The target is an MmcQ/YjbR family DNA-binding protein from Catellatospora, or possibly one domain of it: MADLDEVRRIAMALPDVTEQTDSDTPAFYVGGRGFVSVSGDGARLLLHATAGRVANALAEDPGVYRELRRGETLVGIDADLAAIPSDRLADLVDHAWHLRTPNKARK

The starting binder is a nanobody, numbered sequentially rather than by an antibody scheme: EVKLVESGGGLVQPGGSLRLSCAASGSIFSLREAGWYRQTPGKQRDLVADISRDGGTNYGDSVKGRFTISRDNTKNTVYLQMNSLKPEDTAVYYCYGEYEPFNYYWGQGTQVTVSS

Modelled complex:
Amino acid sequence: MADLDEVRRIAMALPDVTEQTDSDTPAFYVGGRGFVSVSGDGARLLLHATAGRVANALAEDPGVYRELRRGETLVGIDADLAAIPSDRLADLVDHAWHLRTPNKARK
Amino acid sequence: EVKLVESGGGLVQPGGSLRLSCAASGSIFSLREAGWYRQTPGKQRDLVADISRDGGTNYGDSVKGRFTISRDNTKNTVYLQMNSLKPEDTAVYYCYGEYEPFNYYWGQGTQVTVSS
Repeated sequence: MADLDEVRRIAMALPDVTEQTDSDTPAFYVGGRGFVSVSGDGARLLLHATAGRVANALAEDPGVYRELRRGETLVGIDADLAAIPSDRLADLVDHAWHLRTPNKARK
Repeated sequence: EVKLVESGGGLVQPGGSLRLSCAASGSIFSLREAGWYRQTPGKQRDLVADISRDGGTNYGDSVKGRFTISRDNTKNTVYLQMNSLKPEDTAVYYCYGEYEPFNYYWGQGTQVTVSS
């Protein structure tokens, strides 16, 4: 069962990752750009993801994954953290890291 | 709590320049990530530029080399210098900012019109 400690372990193993220490909401940044967060109660996983990745996640399990939006802008995935299989969690975190790594071609 | 206000939009001829500003008000906290999207009627918002907390920048392909994003953290303000403007740059420009992780705030938009 996935939890914040597992998210932290996976995220912190990636290059150039820092954990935010100035908010009640655990969050992980690469090059100053956030890519993964866990809600304060530990229940929700928030990740940046491309639209295609979001669609794939919803098709895989709409009971676990839903769109993460801010207004009309699709940002990524909002997921039930405890329900994510461990291998899927690592894949999602890795994708978010690649998407947010500082690079002009990565938006 | 946090409010973003865009300014600097307007009408300009092709080849001209504009400087947009986005000021965060109602909060003393610094924005983390901030940037600009633009939208034409009937289309999705397109990324124009973003700037990280550490000052790293990223640009949409259509504006790279013509637009420059910058920030003044002492004023909680983000700027977009738009040079060599083209008719296809006509859009409503929206500022956004991240105050807390994955909590993005959006301005109400400022119109930029590039026309002869």

The site spans several target strands, neighbouring loops and a helix. The binder's CDR3 places F102 against target residues 35–37, 46–48 and L68, while its R32, E33 and D50 form salt bridges with target D22, R100 and R33, respectively. Every structure and outcome here is computed, and none is measured.

## Positions 33 and 102

Each mutant is compared with the baseline, the best design so far. What follows from E to P at position 33 and F to L at 102? A large predicted loss, with no reliable pose. A salt bridge to target R100 and an aromatic ring disappear together, so neither can take the blame alone.

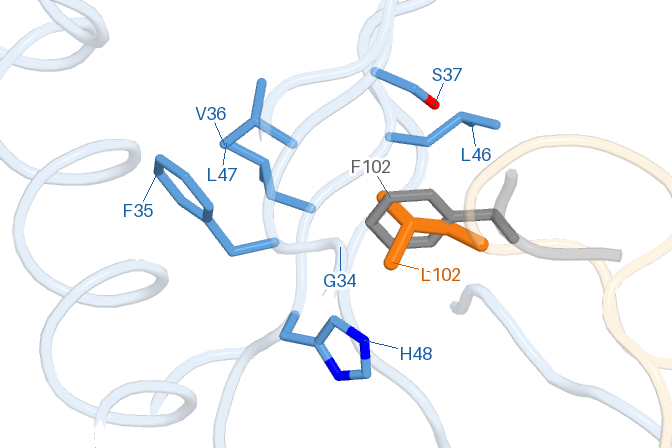
F to L at 102 near target F35 and L46, with the old side chain gray, the new orange and the target blue. Throughout, dashed lines are the polar contacts of just the one model drawn; some don't hold up in repeat predictions, and the text doesn't count them.

## A serine in CDR2

Does S to A at position 52 matter? The prediction hardly moves. Alanine lies against target G32 as serine does, suggesting the hydroxyl adds little here. Serine stays.

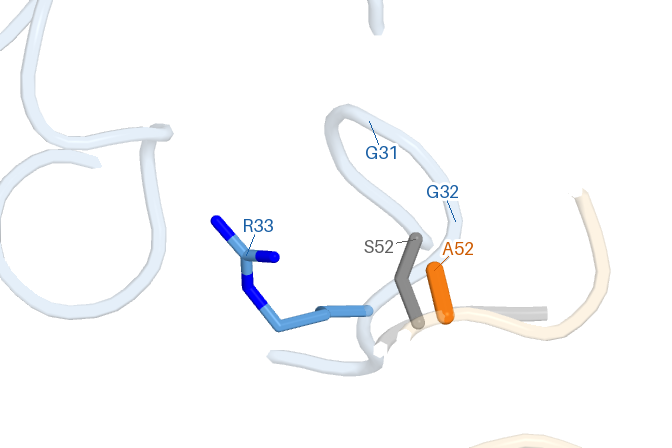
S to A at 52 beside target G31, G32 and R33.

## CDR1 and CDR3 together

What about R to M at position 32, A to V at 34, P to S at 101 and N to D at 103? Predicted binding is about level, so the baseline stands. M32 gives up arginine's contacts with target Q20, D22 and Y29, while S101 makes backbone hydrogen bonds to target D22 and Y29. These may offset each other; V34 and D103 have no lasting contact.

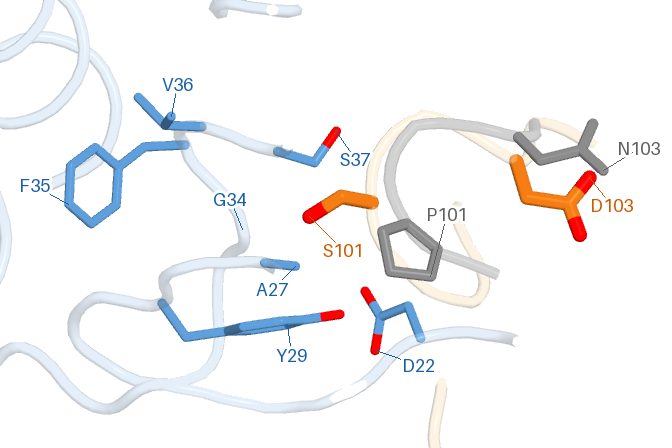
P to S at 101 and N to D at 103 near target D22 and Y29.

## The CDR3 proline

And P to A at position 101, alone? The modelled interface improves, and this mutant becomes the baseline. Proline rests on target S23 and A27; alanine leans on target Y29 and hydrogen-bonds through its backbone to D22 and Y29. Freeing the backbone NH that proline lacks probably helps, even though binder R32 loses its salt bridge.

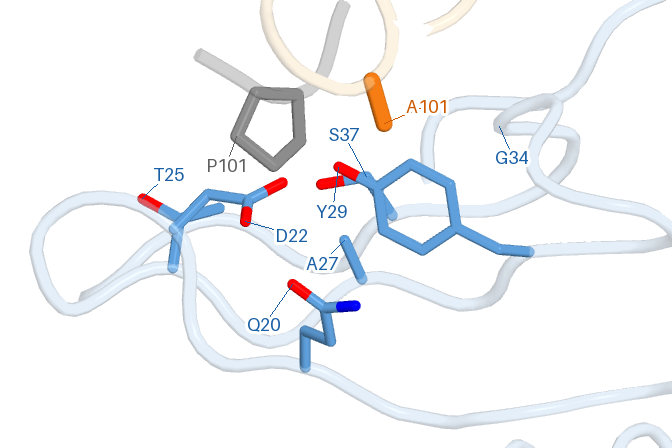
P to A at 101 near target D22, A27 and Y29.

## Positions 96 and 100

How do Y to W at position 96 and E to R at 100 fare? They bring a predicted gain, and both are kept. E100 sits near the like-charged target D22. Arginine removes that likely repulsion and hydrogen-bonds to target S23, T25 and the backbones of T25, P26 and V38. W96 newly reaches target R70, and in a shifted pose binder Y37 hydrogen-bonds to target R70 and T73. Either replacement could contribute.

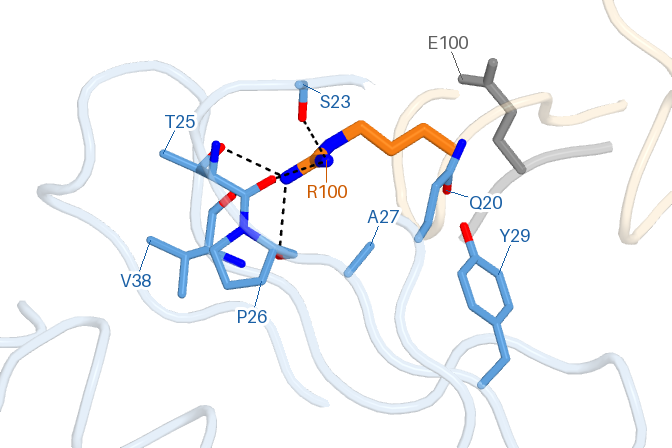
E to R at 100 among target S23, T25, P26 and V38.

## CDR2 and the CDR3 tip

What happens with S to T at position 52, G to R at 56, R to K at 100 and F to S at 102? The mutant is predicted to bind far worse and has no dependable pose. Serine presumably cannot fill the phenylalanine's space, and lysine offers fewer hydrogen-bond donors than arginine, but the causes cannot be separated.

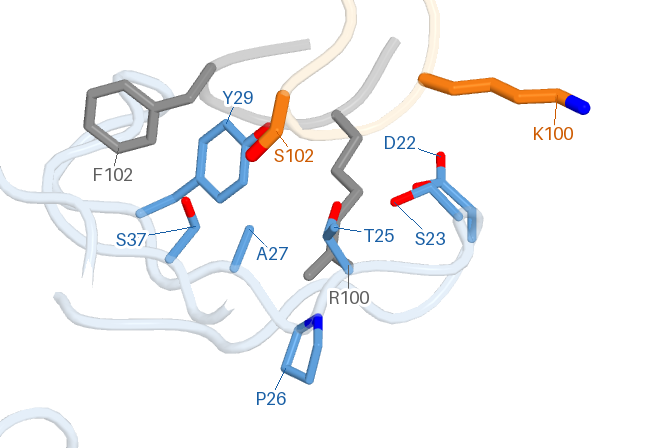
F to S at 102 and R to K at 100 near target T25, P26 and S37.

## Around target R70

Consider R to L at position 32, W to Y at 96, N to V at 103 and Y to D at 104: what results? The modelled interface deteriorates sharply. D104 gains a salt bridge to target R70, which Y96 still touches, but L32 leaves target Q20 and Y29, and binder Y37 loses its bond to target T73. The new charge pair apparently cannot compensate.

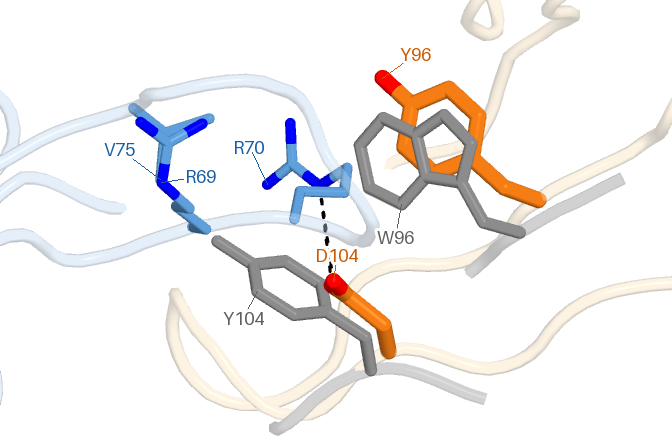
Y to D at 104 and W to Y at 96 near target R69, R70 and V75.

## Positions 51, 52, 100 and 102

Where do I to V at position 51, S to Q at 52, R to K at 100 and F to E at 102 lead? To a large predicted loss, without a trustworthy pose. A carboxylate where phenylalanine meets target valine and leucines is probably costly, though the other replacements may add to the damage.

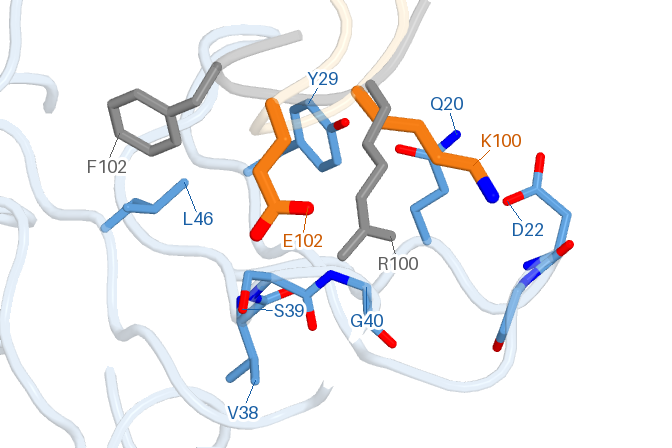
F to E at 102 and R to K at 100, laid onto the baseline's pose, near target Y29, V38 and L46.

## An aspartate and three aromatics

What comes of D to G at position 54, W to S at 96, F to L at 102 and Y to P at 104? Predicted binding falls steeply. L102 keeps much of the phenylalanine's contact but misses target F35 and S37. S96 only grazes target R70, though P104 still meets it, and G54 leaves target G31 and G32. Thinner packing at several places is a plausible cause.

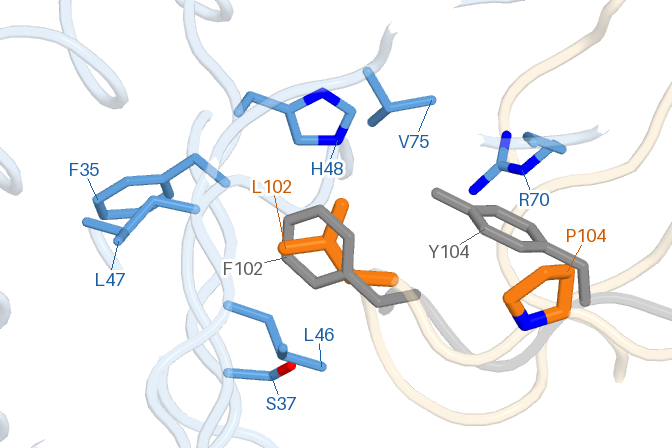
F to L at 102 and Y to P at 104 near target F35, L46 and R70.

## Two basic side chains

How about R to K at position 32 and Y to R at 104? The modelled interface deteriorates. Lysine merely brushes target Q20 and Y29, where arginine packs. R104 loses tyrosine's contact with target R70, perhaps through charge repulsion, and binder Y37 and W96 lose their bonds or packing there too.

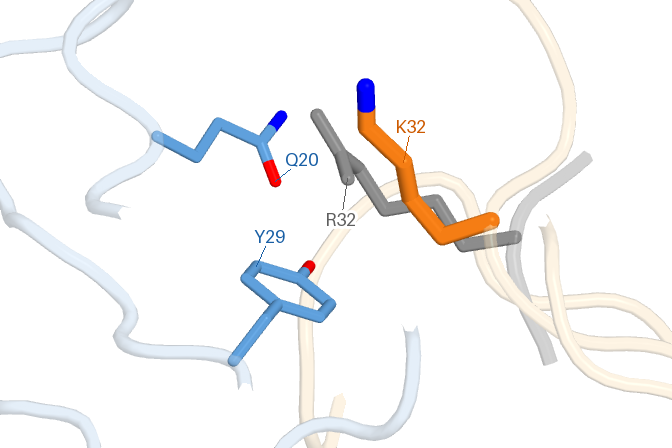
R to K at 32 beside target Q20 and Y29.

## All three loops

What of I to T at position 28, G to N at 56, N to A at 58 and Y to F at 99? This mutant is predicted to bind better and becomes the baseline. N56 keeps glycine's backbone bond to target R33, adds a hydrogen bond to the backbone of target G31 and touches target P102. Contacts at the other replaced positions are unchanged, making N56 the likeliest contributor, though it is never tested alone.

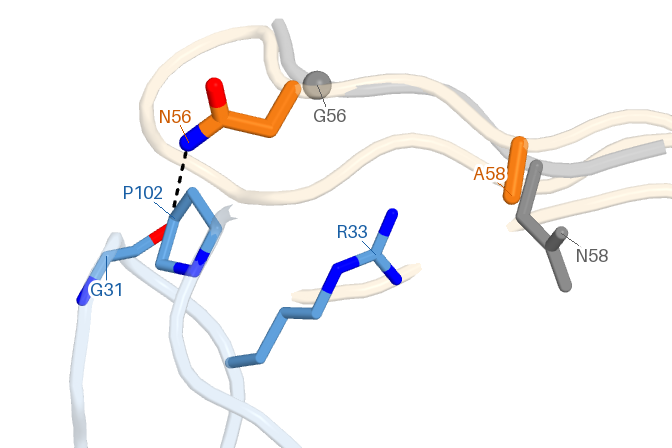
G to N at 56 and N to A at 58 near target G31, R33 and P102.

## Acids near target arginines

Now take R to I at position 53, A to E at 58, W to Y at 96 and Y to D at 104: what is the effect? A predicted loss. E58 rests on target R33, while Y96 and D104 add a hydrogen bond and a salt bridge to target R70. However, position 53 loses its backbone bond to target G32, and binder Y37 its bond to target T73, which may matter more.

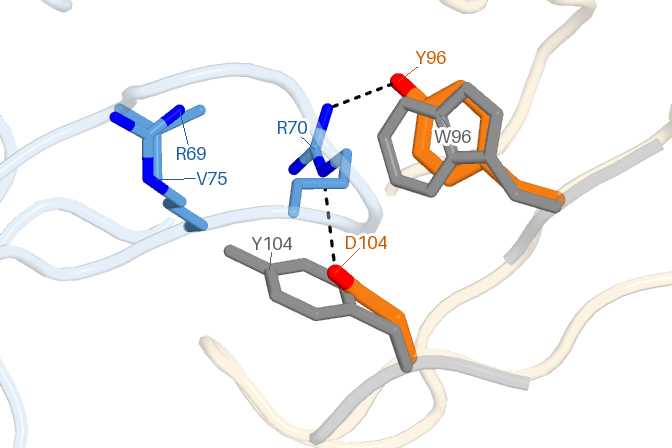
Y to D at 104 and W to Y at 96 beside target R70.

## Position 54

Does D to L at position 54 make a difference? Little, by prediction, so aspartate remains. Leucine still covers target G31 and G32, and the lost hydrogen bond to the G32 backbone seems dispensable.

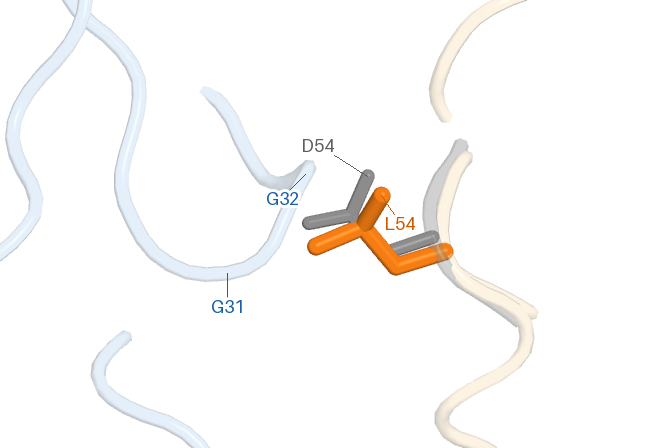
D to L at 54 beside target G31 and G32.

## A CDR1 phenylalanine

And F to S at position 29? The modelled interface holds steady, as does the baseline. Serine scarcely reaches target D22, so the ring's contact there probably contributes little.

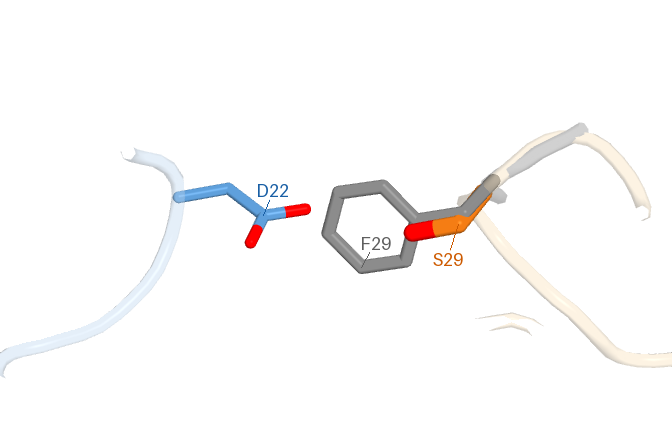
F to S at 29 beside target D22.

## Neighbours in CDR2

What if R to T at position 53 joins D to L at 54? Predicted binding is essentially unchanged, and neither is kept. T53 hydrogen-bonds to the backbone of target G32, perhaps standing in for R53's backbone bond, while L54 preserves the packing on target G31 and G32.

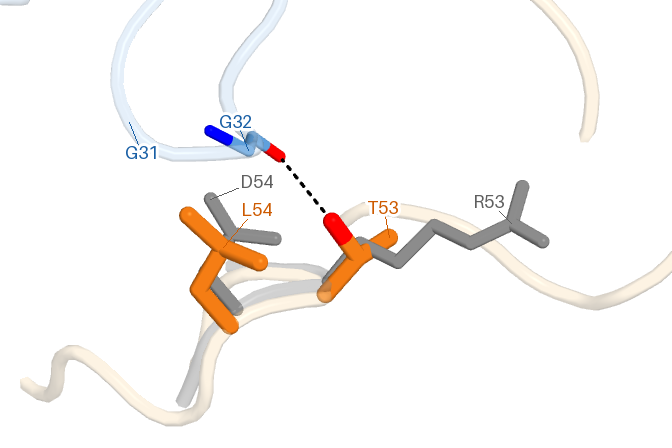
R to T at 53 and D to L at 54 near target G31 and G32.

## Positions 52 and 100

How does the binder respond to S to T at position 52 and R to N at 100? It is predicted to bind much worse. The short asparagine loses arginine's bonds to target T25, P26 and V38, probably the main cost. But T52 also drops serine's bond to target G31, and neighbouring CDR2 contacts fall away.

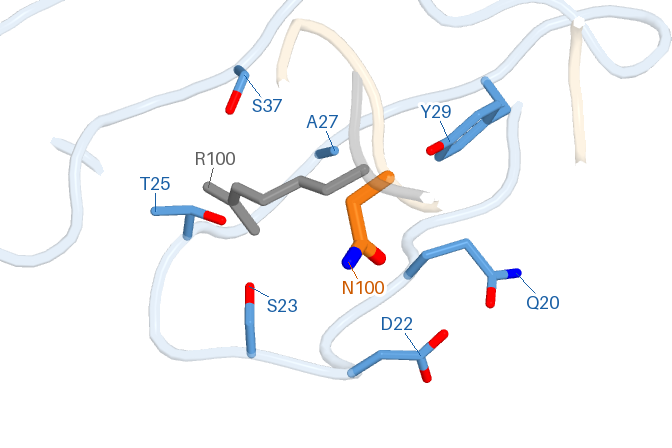
R to N at 100 near target D22, S23, T25 and Y29.

## Positions 28, 58, 96 and 104

What do T to I at position 28, A to K at 58, W to Y at 96 and Y to D at 104 produce? The modelled interface deteriorates. Position 28 stays out of contact, while K58 brings positive charge near target R33 and R100. Y96 and D104 again bond to target R70, but binder Y37 loses its bonds to target R70 and T73. Every mutant carrying Y96 with D104 fares worse, which casts suspicion on that pair.

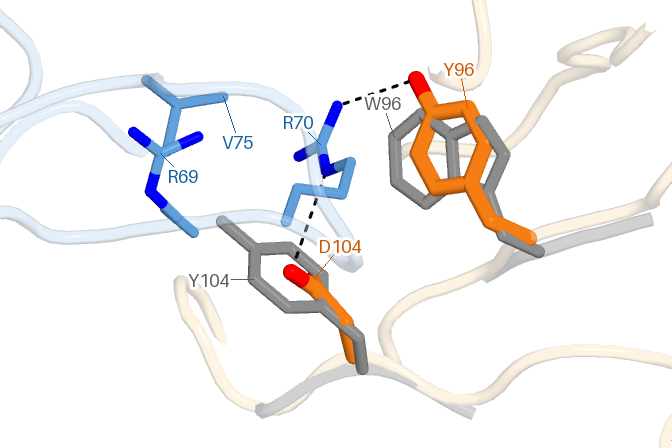
Y to D at 104 and W to Y at 96 near target R70 and V75.

## What the predictions favor

The best design carries T28, N56, A58, W96, F99, R100 and A101. It is predicted to bind far better than the start, with moderate confidence in the modelled interface: EVKLVESGGGLVQPGGSLRLSCAASGSTFSLREAGWYRQTPGKQRDLVADISRDGNTAYGDSVKGRFTISRDNTKNTVYLQMNSLKPEDTAVYYCWGEFRAFNYYWGQGTQVTVSS

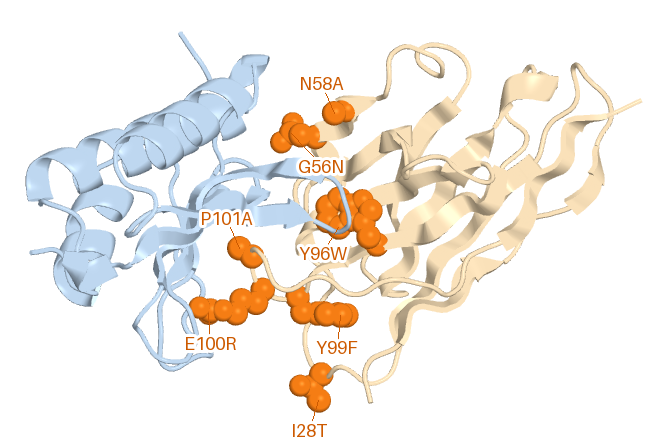
The final complex, with the target pale blue, the binder pale orange and side chains changed from the start as orange spheres.

The predictions favor a CDR3 with arginine at 100 reaching the target backbone at T25, P26 and V38, alanine at 101 against target Y29, and phenylalanine at 102 on the largely hydrophobic strand surface. Target R70 appears to suit the binder's aromatic W96, Y104 and Y37, with Y37 also bonding to target T73. Binder E33 and D50 supply acids for the target's arginines, R32 covers target Q20 and Y29, and S52 and N56 hydrogen-bond to the backbone of target G31. Binder positions 29 and 54 look tolerant.

The predictions argue against proline at 101 and, less directly because those replacements come in groups, against shortening binder R100, replacing F102, or putting either charge at 104.